Side-chain substitutions in a nanobody against a DjlA domain protein

The target was a co-chaperone DjlA N-terminal domain-containing protein from unclassified Bacteroidota: MEPTLPSSDAEAPRLLQDLAFLHFAMAYGADEDLDDAEREEVTNKLCARYPDLERATVQTAAMKAMARFSDASDATAEAKRLAARLKGQLPGPARRLLYEDLARVAEADGTVLETEEDMLARFAEAWELEDRPRPPADG

The starting binder was a nanobody of 117 residues: QLQLVESGGGLVQAGGSLRLSCTASGSSDYMGWFRQGPGKEREFVAYINRSGDEKYYADSVKGRFTISRDNAKNTLYLQMNSLKSEDTAVYYCAALPSPYSLFSYVWGKGTRVTVSS

Computed backbone of the complex, before any changes:
């Protein structure tokens, strides 16, 4: 259920595309060839988090985000710029939840990279999370 | 269906004050204010929980704006002091099932605030 928004720039698909982009950037390497399986995985995560959204809407946002991710010359840099812009659009609790979801994606992915840790640190800084995350203590 | 109607917008000189109101047709656990300036993304301004003991502000307005609510009247307020030209925007009231539910917000139609120098 998307609320009626006051302008085309306030359409929920853009914010949803941005969230989907961050999920792709956290889950996959910049050089990976992505296809329907990766799109569906991101779709599933977003549908689980935002159950009021129609699945078709989420699928469309994920498709657009995946194309944007695959076409980006530096998807990691774009993700960091996007996170900085999202600070102003999201209340603090929403930023905190998004960070936690992205951190779970990085941890669940079979490859935990320095780039993923760096992105999470930059998101925490941009979103002013009080306990700037350190990598979990070993154990 | 929950409905929200904002009021109190207008033209005000920089340094001035303005109080926005938002009347809701029912209650919500969280309510908030967002704004969209010319050519800008809609941005978060403030939100408040039902009891009023959780209040959060965007950095750009902290110390100048105060959010409050009157649950008996289902009315949300935004007191805006020390207004600046960058505060010029359409201000939207929002009812939030929770501050985490980004795509489930209910929106008002907005009230325009113009801050002149």
């Amino acid at each position: 259920m998307e609320p009626t928004l006051p302008s085309s720039d306030a359409e929920a698909p853009r914010l949803l595309q941005d969230l989907a982009f961050l999920h792709f950037a956290m889950a996959y390497g910049a050089d990976e060839d992505l296809d329907d399986a990766e799109r569906e995985e991101v779709t599933n995560k977003l549908c689980a988090r935002y159950p009021d959204l129609e699945r078709a809407t989420v699928q469309t946002a994920a498709m657009k985000a995946m194309a944007r991710f695959s076409d980006a010359s530096d998807a990691t840099a774009e993700a960091k710029r996007l996170a900085a812009r999202l600070k102003g659009q999201l209340p603090g609790p929403a930023r905190r939840l998004l960070y936690e979801d992205l951190a779970r994606v990085a941890e669940a992915d079979g490859t935990v990279l320095e780039t993923e840790e760096d992105m999470l640190a930059r998101f925490a800084e941009a979103w002013e999370l009080e306990d700037r995350p350190r990598p979990p203590a070993d154990g | 269906q929950l409905q929200l109607v904002e009021s109190g917008g207008g033209l005000v000189q920089a340094g001035g004050s303005l109080r926005l109101s938002c009347t809701a047709s029912g209650s919500s656990d969280y309510m908030g204010w967002f704004r969209q300036g010319p050519g800008k993304e809609r941005e978060f301004v403030a939100y408040i929980n039902r009891s009023g003991d959780e209040k959060y502000y965007a950095d750009s307005v902290k110390g100048r704006f105060t959010i409050s609510r009157d649950n008996a009247k289902n009315t949300l307020y935004l007191q805006m002091n020390s207004l600046k030209s960058e505060d010029t925007a359409v201000y939207y009231c929002a009812a939030l099932p929770s501050p985490y539910s980004l795509f489930s917000y209910v929106w008002g139609k907005g009230t325009r605030v113009t801050v002149s120098s």

The structures were predicted, and every verdict on binding was computed from them rather than measured. Numbering runs sequentially along each chain and follows no antibody scheme.

The site had two main parts. One was the target's stretch from Lys87 to Leu97, where a short loop joins two helices. There the binder's Phe44 and Tyr47 lay against Pro91, its Asp59 formed a salt bridge with Lys87, and Pro99 and Tyr100 of its third binding loop, CDR3, met Pro93. The other was a hydrophobic patch of target Leu15, Leu16, Leu19, Tyr50 and Leu53, which received the binder's Phe103. Each mutant was compared with the baseline, meaning the best design up to that point.

The first mutant, Y56D, was predicted to improve binding. On the strand following the binder's CDR2, Tyr56 had made no consistent contact, and the smaller aspartate only grazed target Gly92. Elsewhere, binder Pro99 gained a backbone hydrogen bond with target Ala94, and binder Leu102 reached target Leu19. Removing the ring may have let CDR3 settle more closely. Asp56 was carried forward.

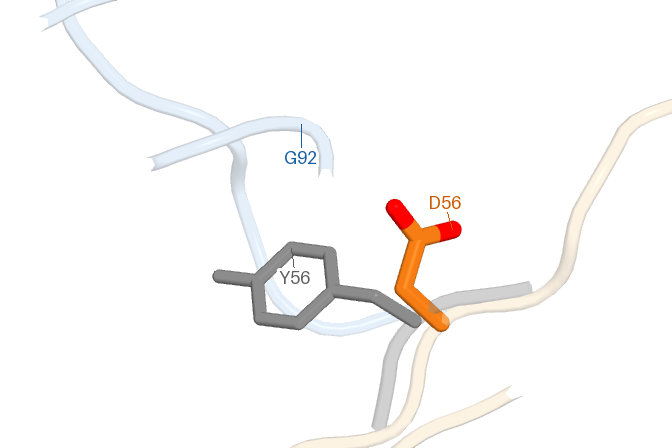
Y56D beside target Gly92, with the old side chain in gray, the new one in orange and the target in blue. The close-ups each come from a single predicted structure, whose polar contacts are dashed; the discussion ignores those that don't recur across predictions.

Y100D, in CDR3, ranked far worse. The tyrosine had rested against target Pro93 and Leu97, whereas the aspartate made only a backbone hydrogen bond to target Arg49. The binder shifted, and despite new contacts elsewhere, its Pro99 lost both Pro93 and the bond to Ala94. In this setting, trading a ring for a short charged group seemed to unseat the loop. The baseline kept Tyr100.

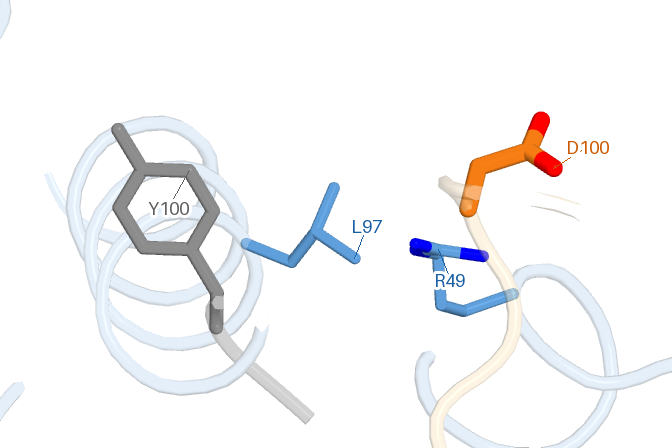
Y100D with target Arg49 and Leu97, the old binder overlaid on the new pose.

Y47V ranked better. At the approach to CDR2, valine touched the same target residues as the tyrosine had, Pro91 and Pro93, but the pose moved. Binder Glu41 gained a salt bridge with target Arg85, and binder Tyr100 left Pro93 and reached Arg49, while some other CDR3 contacts lapsed. The smaller side chain probably allowed a different seating on the prolines. Val47 joined Asp56 in the baseline.

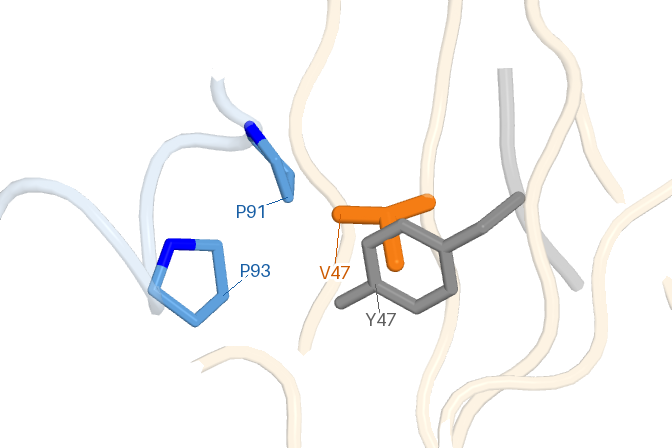
Y47V with target Pro91 and Pro93.

Y100D, tried again on this new baseline, was predicted to weaken binding greatly. Here Tyr100 had lain against target Arg49, Leu97, Leu98 and Asp101, hydrogen bonding to the last. Aspartate exchanged all that for a salt bridge with Arg49, the pose shifted, and binder Leu102 lost target Leu15. The charge pair apparently could not repay the lost packing, and the substitution was dropped.

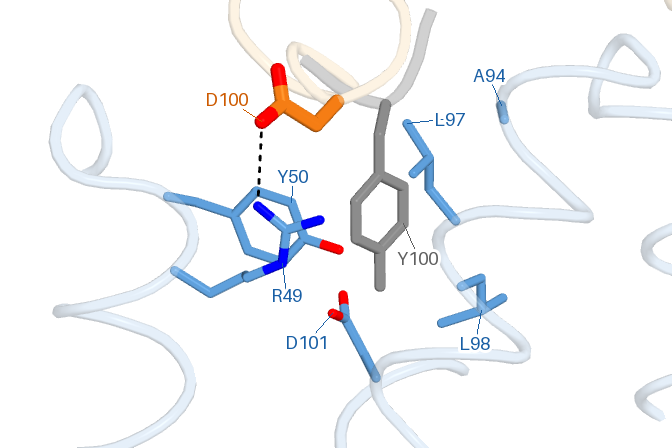
Y100D among target Arg49, Tyr50, Ala94, Leu97, Leu98 and Asp101.

F103E ranked far worse and was set aside. The binder's Phe103 had sat among target Leu15, Leu16, Leu19, Tyr50 and Leu53. With glutamate there, the binder could not be placed reliably, so there were no new contacts to interpret. The likely cause was that a carboxylate is costly to take out of water, and a leucine-rich patch offers it little in return.

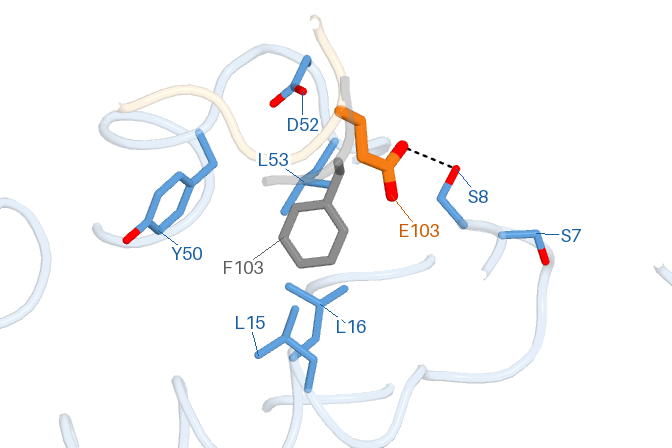
F103E with nearby target residues, including Leu15, Leu16, Tyr50 and Leu53.

S101A was predicted to strengthen binding. The binder's Ser101 had only brushed target Tyr50, and alanine had no regular partner, so the contacts did not explain the gain. An effect on the preferred shape of CDR3 was one possibility. The baseline now carried Y47V/Y56D/S101A.

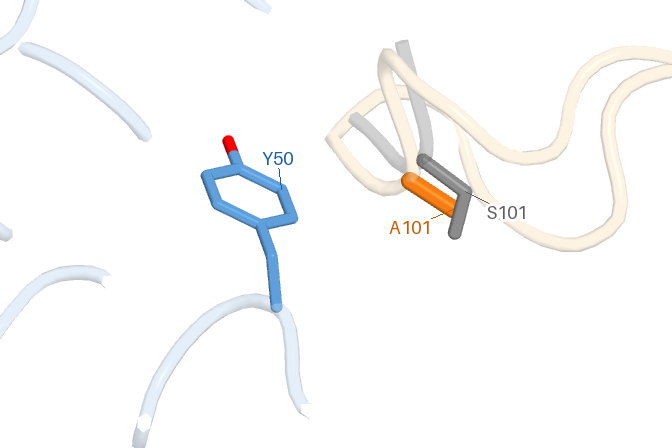
S101A next to target Tyr50.

Y100R left the ranking about where it was. Tyrosine had made broad contact with target Arg49, Leu97, Leu98 and Asp101. Arginine kept Leu97 and formed a salt bridge with Asp101, but also brought its positive charge close to target Arg104. The gains and losses plausibly cancelled, and Tyr100 stayed.

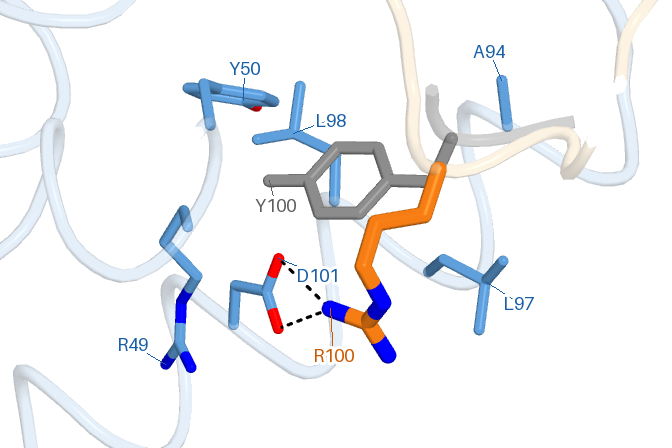
Y100R among target Arg49, Tyr50, Ala94, Leu97, Leu98 and Asp101.

D53N made no appreciable difference to predicted binding and was not kept. In the binder's CDR2, Asp53 had just reached target Pro136, and its neutral counterpart made no lasting contact. The negative charge seemed to matter little at this edge of the interface.

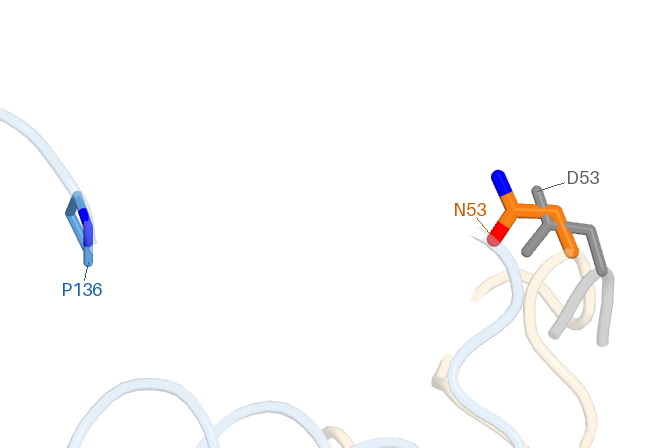
D53N with target Pro136.

The neighbouring substitution, E54D, ranked about level with the baseline. Both glutamate and the shorter aspartate skimmed target Pro93. A few contacts appeared elsewhere, including a salt bridge from binder Glu41 to target Arg14, but they brought no net advantage. Glu54 remained.

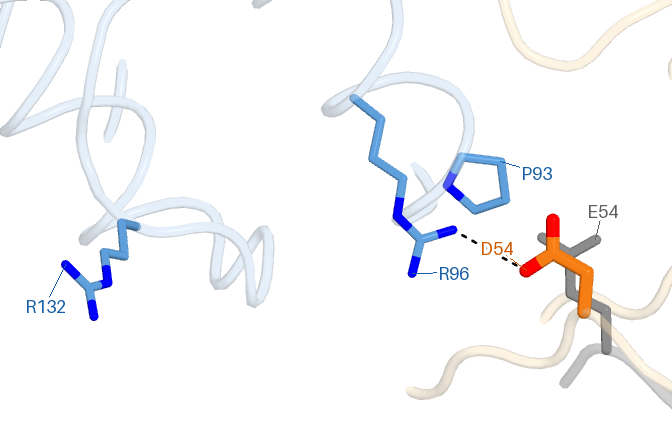
E54D with target Pro93, Arg96 and Arg132.

The double mutant D56Y/Y105V was predicted to impair binding severely. By now the binder's Asp56 was hydrogen bonded to the backbone of target Gly92, and tyrosine replaced that bond with packing against Gly92 and Pro93. In CDR3, Tyr105 had lightly touched target Pro91 and Ala94, while valine held on to neither. Binder Pro99 and Tyr100 also lost contacts. The result agreed with the earlier preference for aspartate at 56, but either substitution could have contributed, and neither was kept.

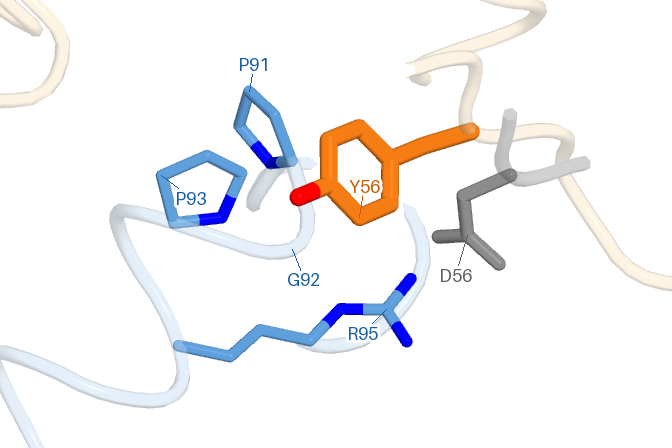
The D56Y substitution with target Pro91, Gly92, Pro93 and Arg95.

With D53R, the ranking was essentially unchanged. The faint contact between binder Asp53 and target Pro136 disappeared, and arginine found no stable partner. Negative, neutral and positive side chains had now fared alike, as would be expected of a position facing mostly solvent. The baseline stood.

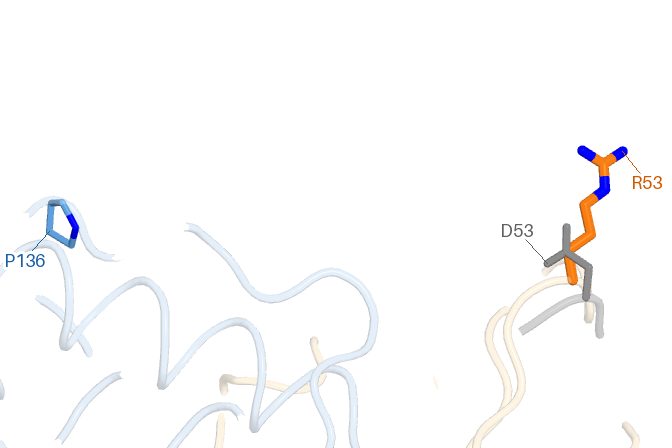
D53R with target Pro136.

R50W/L102I ranked worse. Neither arginine nor tryptophan at binder position 50, in CDR2, engaged the target consistently, and isoleucine at 102 met the same target residues as leucine: Leu15, Tyr50 and Leu90. Nearby, however, binder Pro99 lost target Ala94, and binder Tyr100 lost its backbone hydrogen bond to target Tyr50. Isoleucine branches closer to the backbone and may have disturbed the loop, though an indirect effect of the tryptophan could not be excluded. Both were discarded.

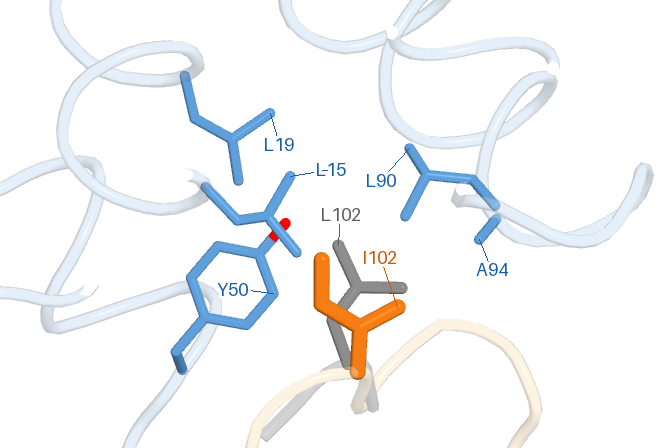
The L102I substitution with target Leu15, Leu19, Tyr50, Leu90 and Ala94.

Y105W was predicted to bind about as well as the baseline. Where the binder's tyrosine had grazed target Pro91 and Ala94, the larger indole leaned more fully on Pro91. There appeared to be room for a bigger ring but little reward for it, and Tyr105 was retained.

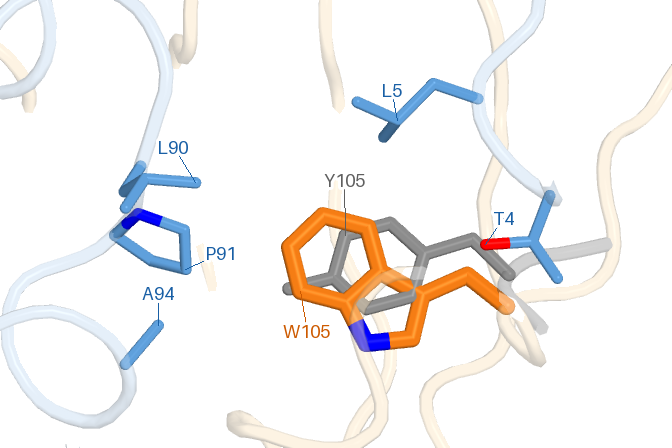
Y105W with target Thr4, Leu5, Leu90, Pro91 and Ala94.

S104D ranked much worse. The binder's Ser104 had been in light contact with target Asp52, so aspartate put two negative charges side by side. The pose shifted, with binder Pro99 losing target Ala94 and binder Tyr100 losing Arg49 and its bond to Tyr50. Repulsion was the simplest explanation, since a hydroxyl can donate a hydrogen bond to a carboxylate whereas a second carboxylate pushes it away. Serine stayed.

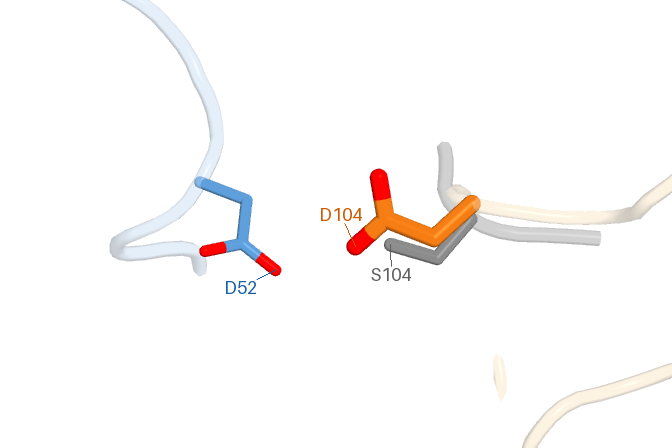
S104D beside target Asp52.

V47Y/Y100D was predicted to improve binding. The binder's Val47 had been touching target Pro91, and the restored tyrosine covered Pro93 as well. Position 100 gave up the tyrosine's contacts with target Arg49, Tyr50, Leu98 and Asp101, and the aspartate lay against Pro93, Ala94 and Leu97. These lie near the start of a helix, where a negative charge is often well accommodated. As the pose shifted, binder Leu102 gained target Ala94 and binder Ser104 hydrogen bonded to target Asp52, while the salt bridge to Arg85 and the hydrogen bond to Gly92 were lost. Both substitutions entered the baseline.

Why had Asp100 fared so differently before? Tyr47 alone could not be the answer, because the first Y100D mutant had it too. That mutant differed from this one only in having serine instead of alanine at binder position 101. Ala101 therefore appeared to let the loop accommodate Asp100, although the contacts did not show how, and the separate contributions of V47Y and Y100D remained unresolved.

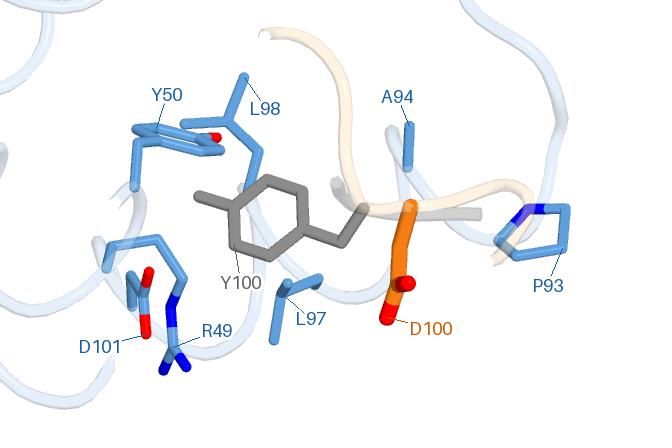
The Y100D substitution with target Arg49, Tyr50, Pro93, Ala94, Leu97, Leu98 and Asp101.

P99G/L102I ranked far worse and was not adopted. Binder Pro99 had rested on target Pro93, and binder Leu102 on target Tyr50, Leu90 and Ala94, but the mutant gave no trustworthy bound arrangement. Replacing rigid proline with flexible glycine may have loosened CDR3, and isoleucine may have fitted it poorly. L102I had now appeared in two unfavorable pairs but never alone, so its share was uncertain.

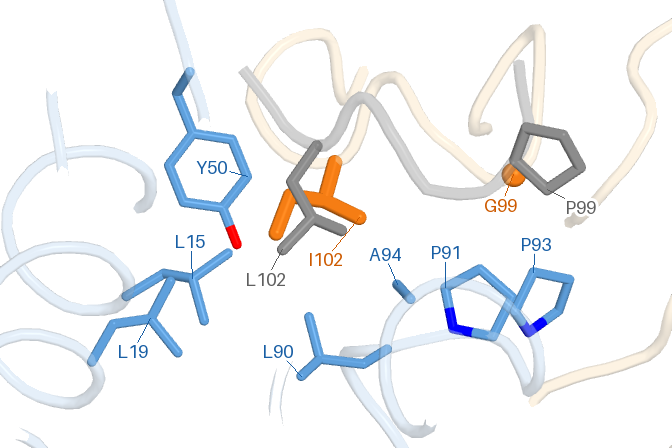
P99G/L102I with target Leu15, Leu19, Tyr50, Leu90, Pro91, Pro93 and Ala94.

The best design overall was the one produced by V47Y/Y100D. With position 47 back to tyrosine, it differed from the start by Y56D/Y100D/S101A. It ranked far better than the start, and its interface was predicted with confidence.

Its sequence was: QLQLVESGGGLVQAGGSLRLSCTASGSSDYMGWFRQGPGKEREFVAYINRSGDEKDYADSVKGRFTISRDNAKNTLYLQMNSLKSEDTAVYYCAALPSPDALFSYVWGKGTRVTVSS

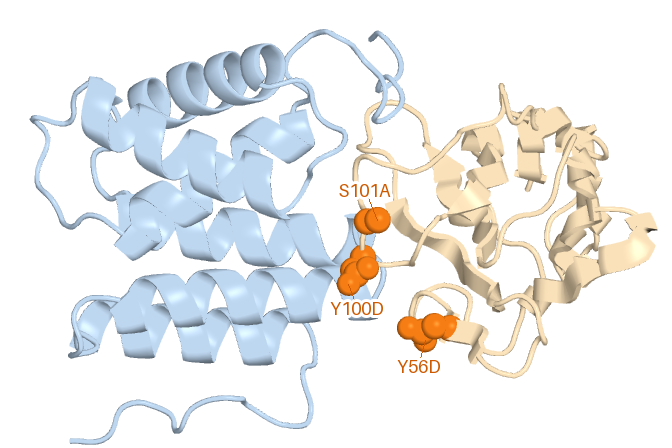
The whole final complex, with the target in pale blue, the binder in pale orange and the side chains that differ from the start as orange spheres.

Taken together, the predictions favored a binder with a hydrophobic center in CDR3: Phe103 in the target's leucine-rich patch, Leu102 against Tyr50, Leu90 and Ala94, and Pro99 against Pro93. Beside these, a small neutral hydrogen bond donor, Ser104, suited target Asp52. The binder's Phe44 and Tyr47 covered the region around target Pro91, supported by a backbone bond from Phe44 to target Gly88 and a salt bridge from Asp59 to target Lys87.

They also favored aspartate over tyrosine at binder position 56, and alanine over serine at 101. Positions 47 and 100 depended on context: Val47 served with either tyrosine or arginine at 100, while Asp100 ranked well only alongside both Tyr47 and Ala101. Positions 53 and 54 tolerated what was tried, and 105 accepted either large aromatic ring. The changes to avoid, by these predictions, were a negative charge at 103 or 104, the paired substitutions that replaced Leu102 or removed Asp56 and Tyr105, and Asp100 without its supporting residues.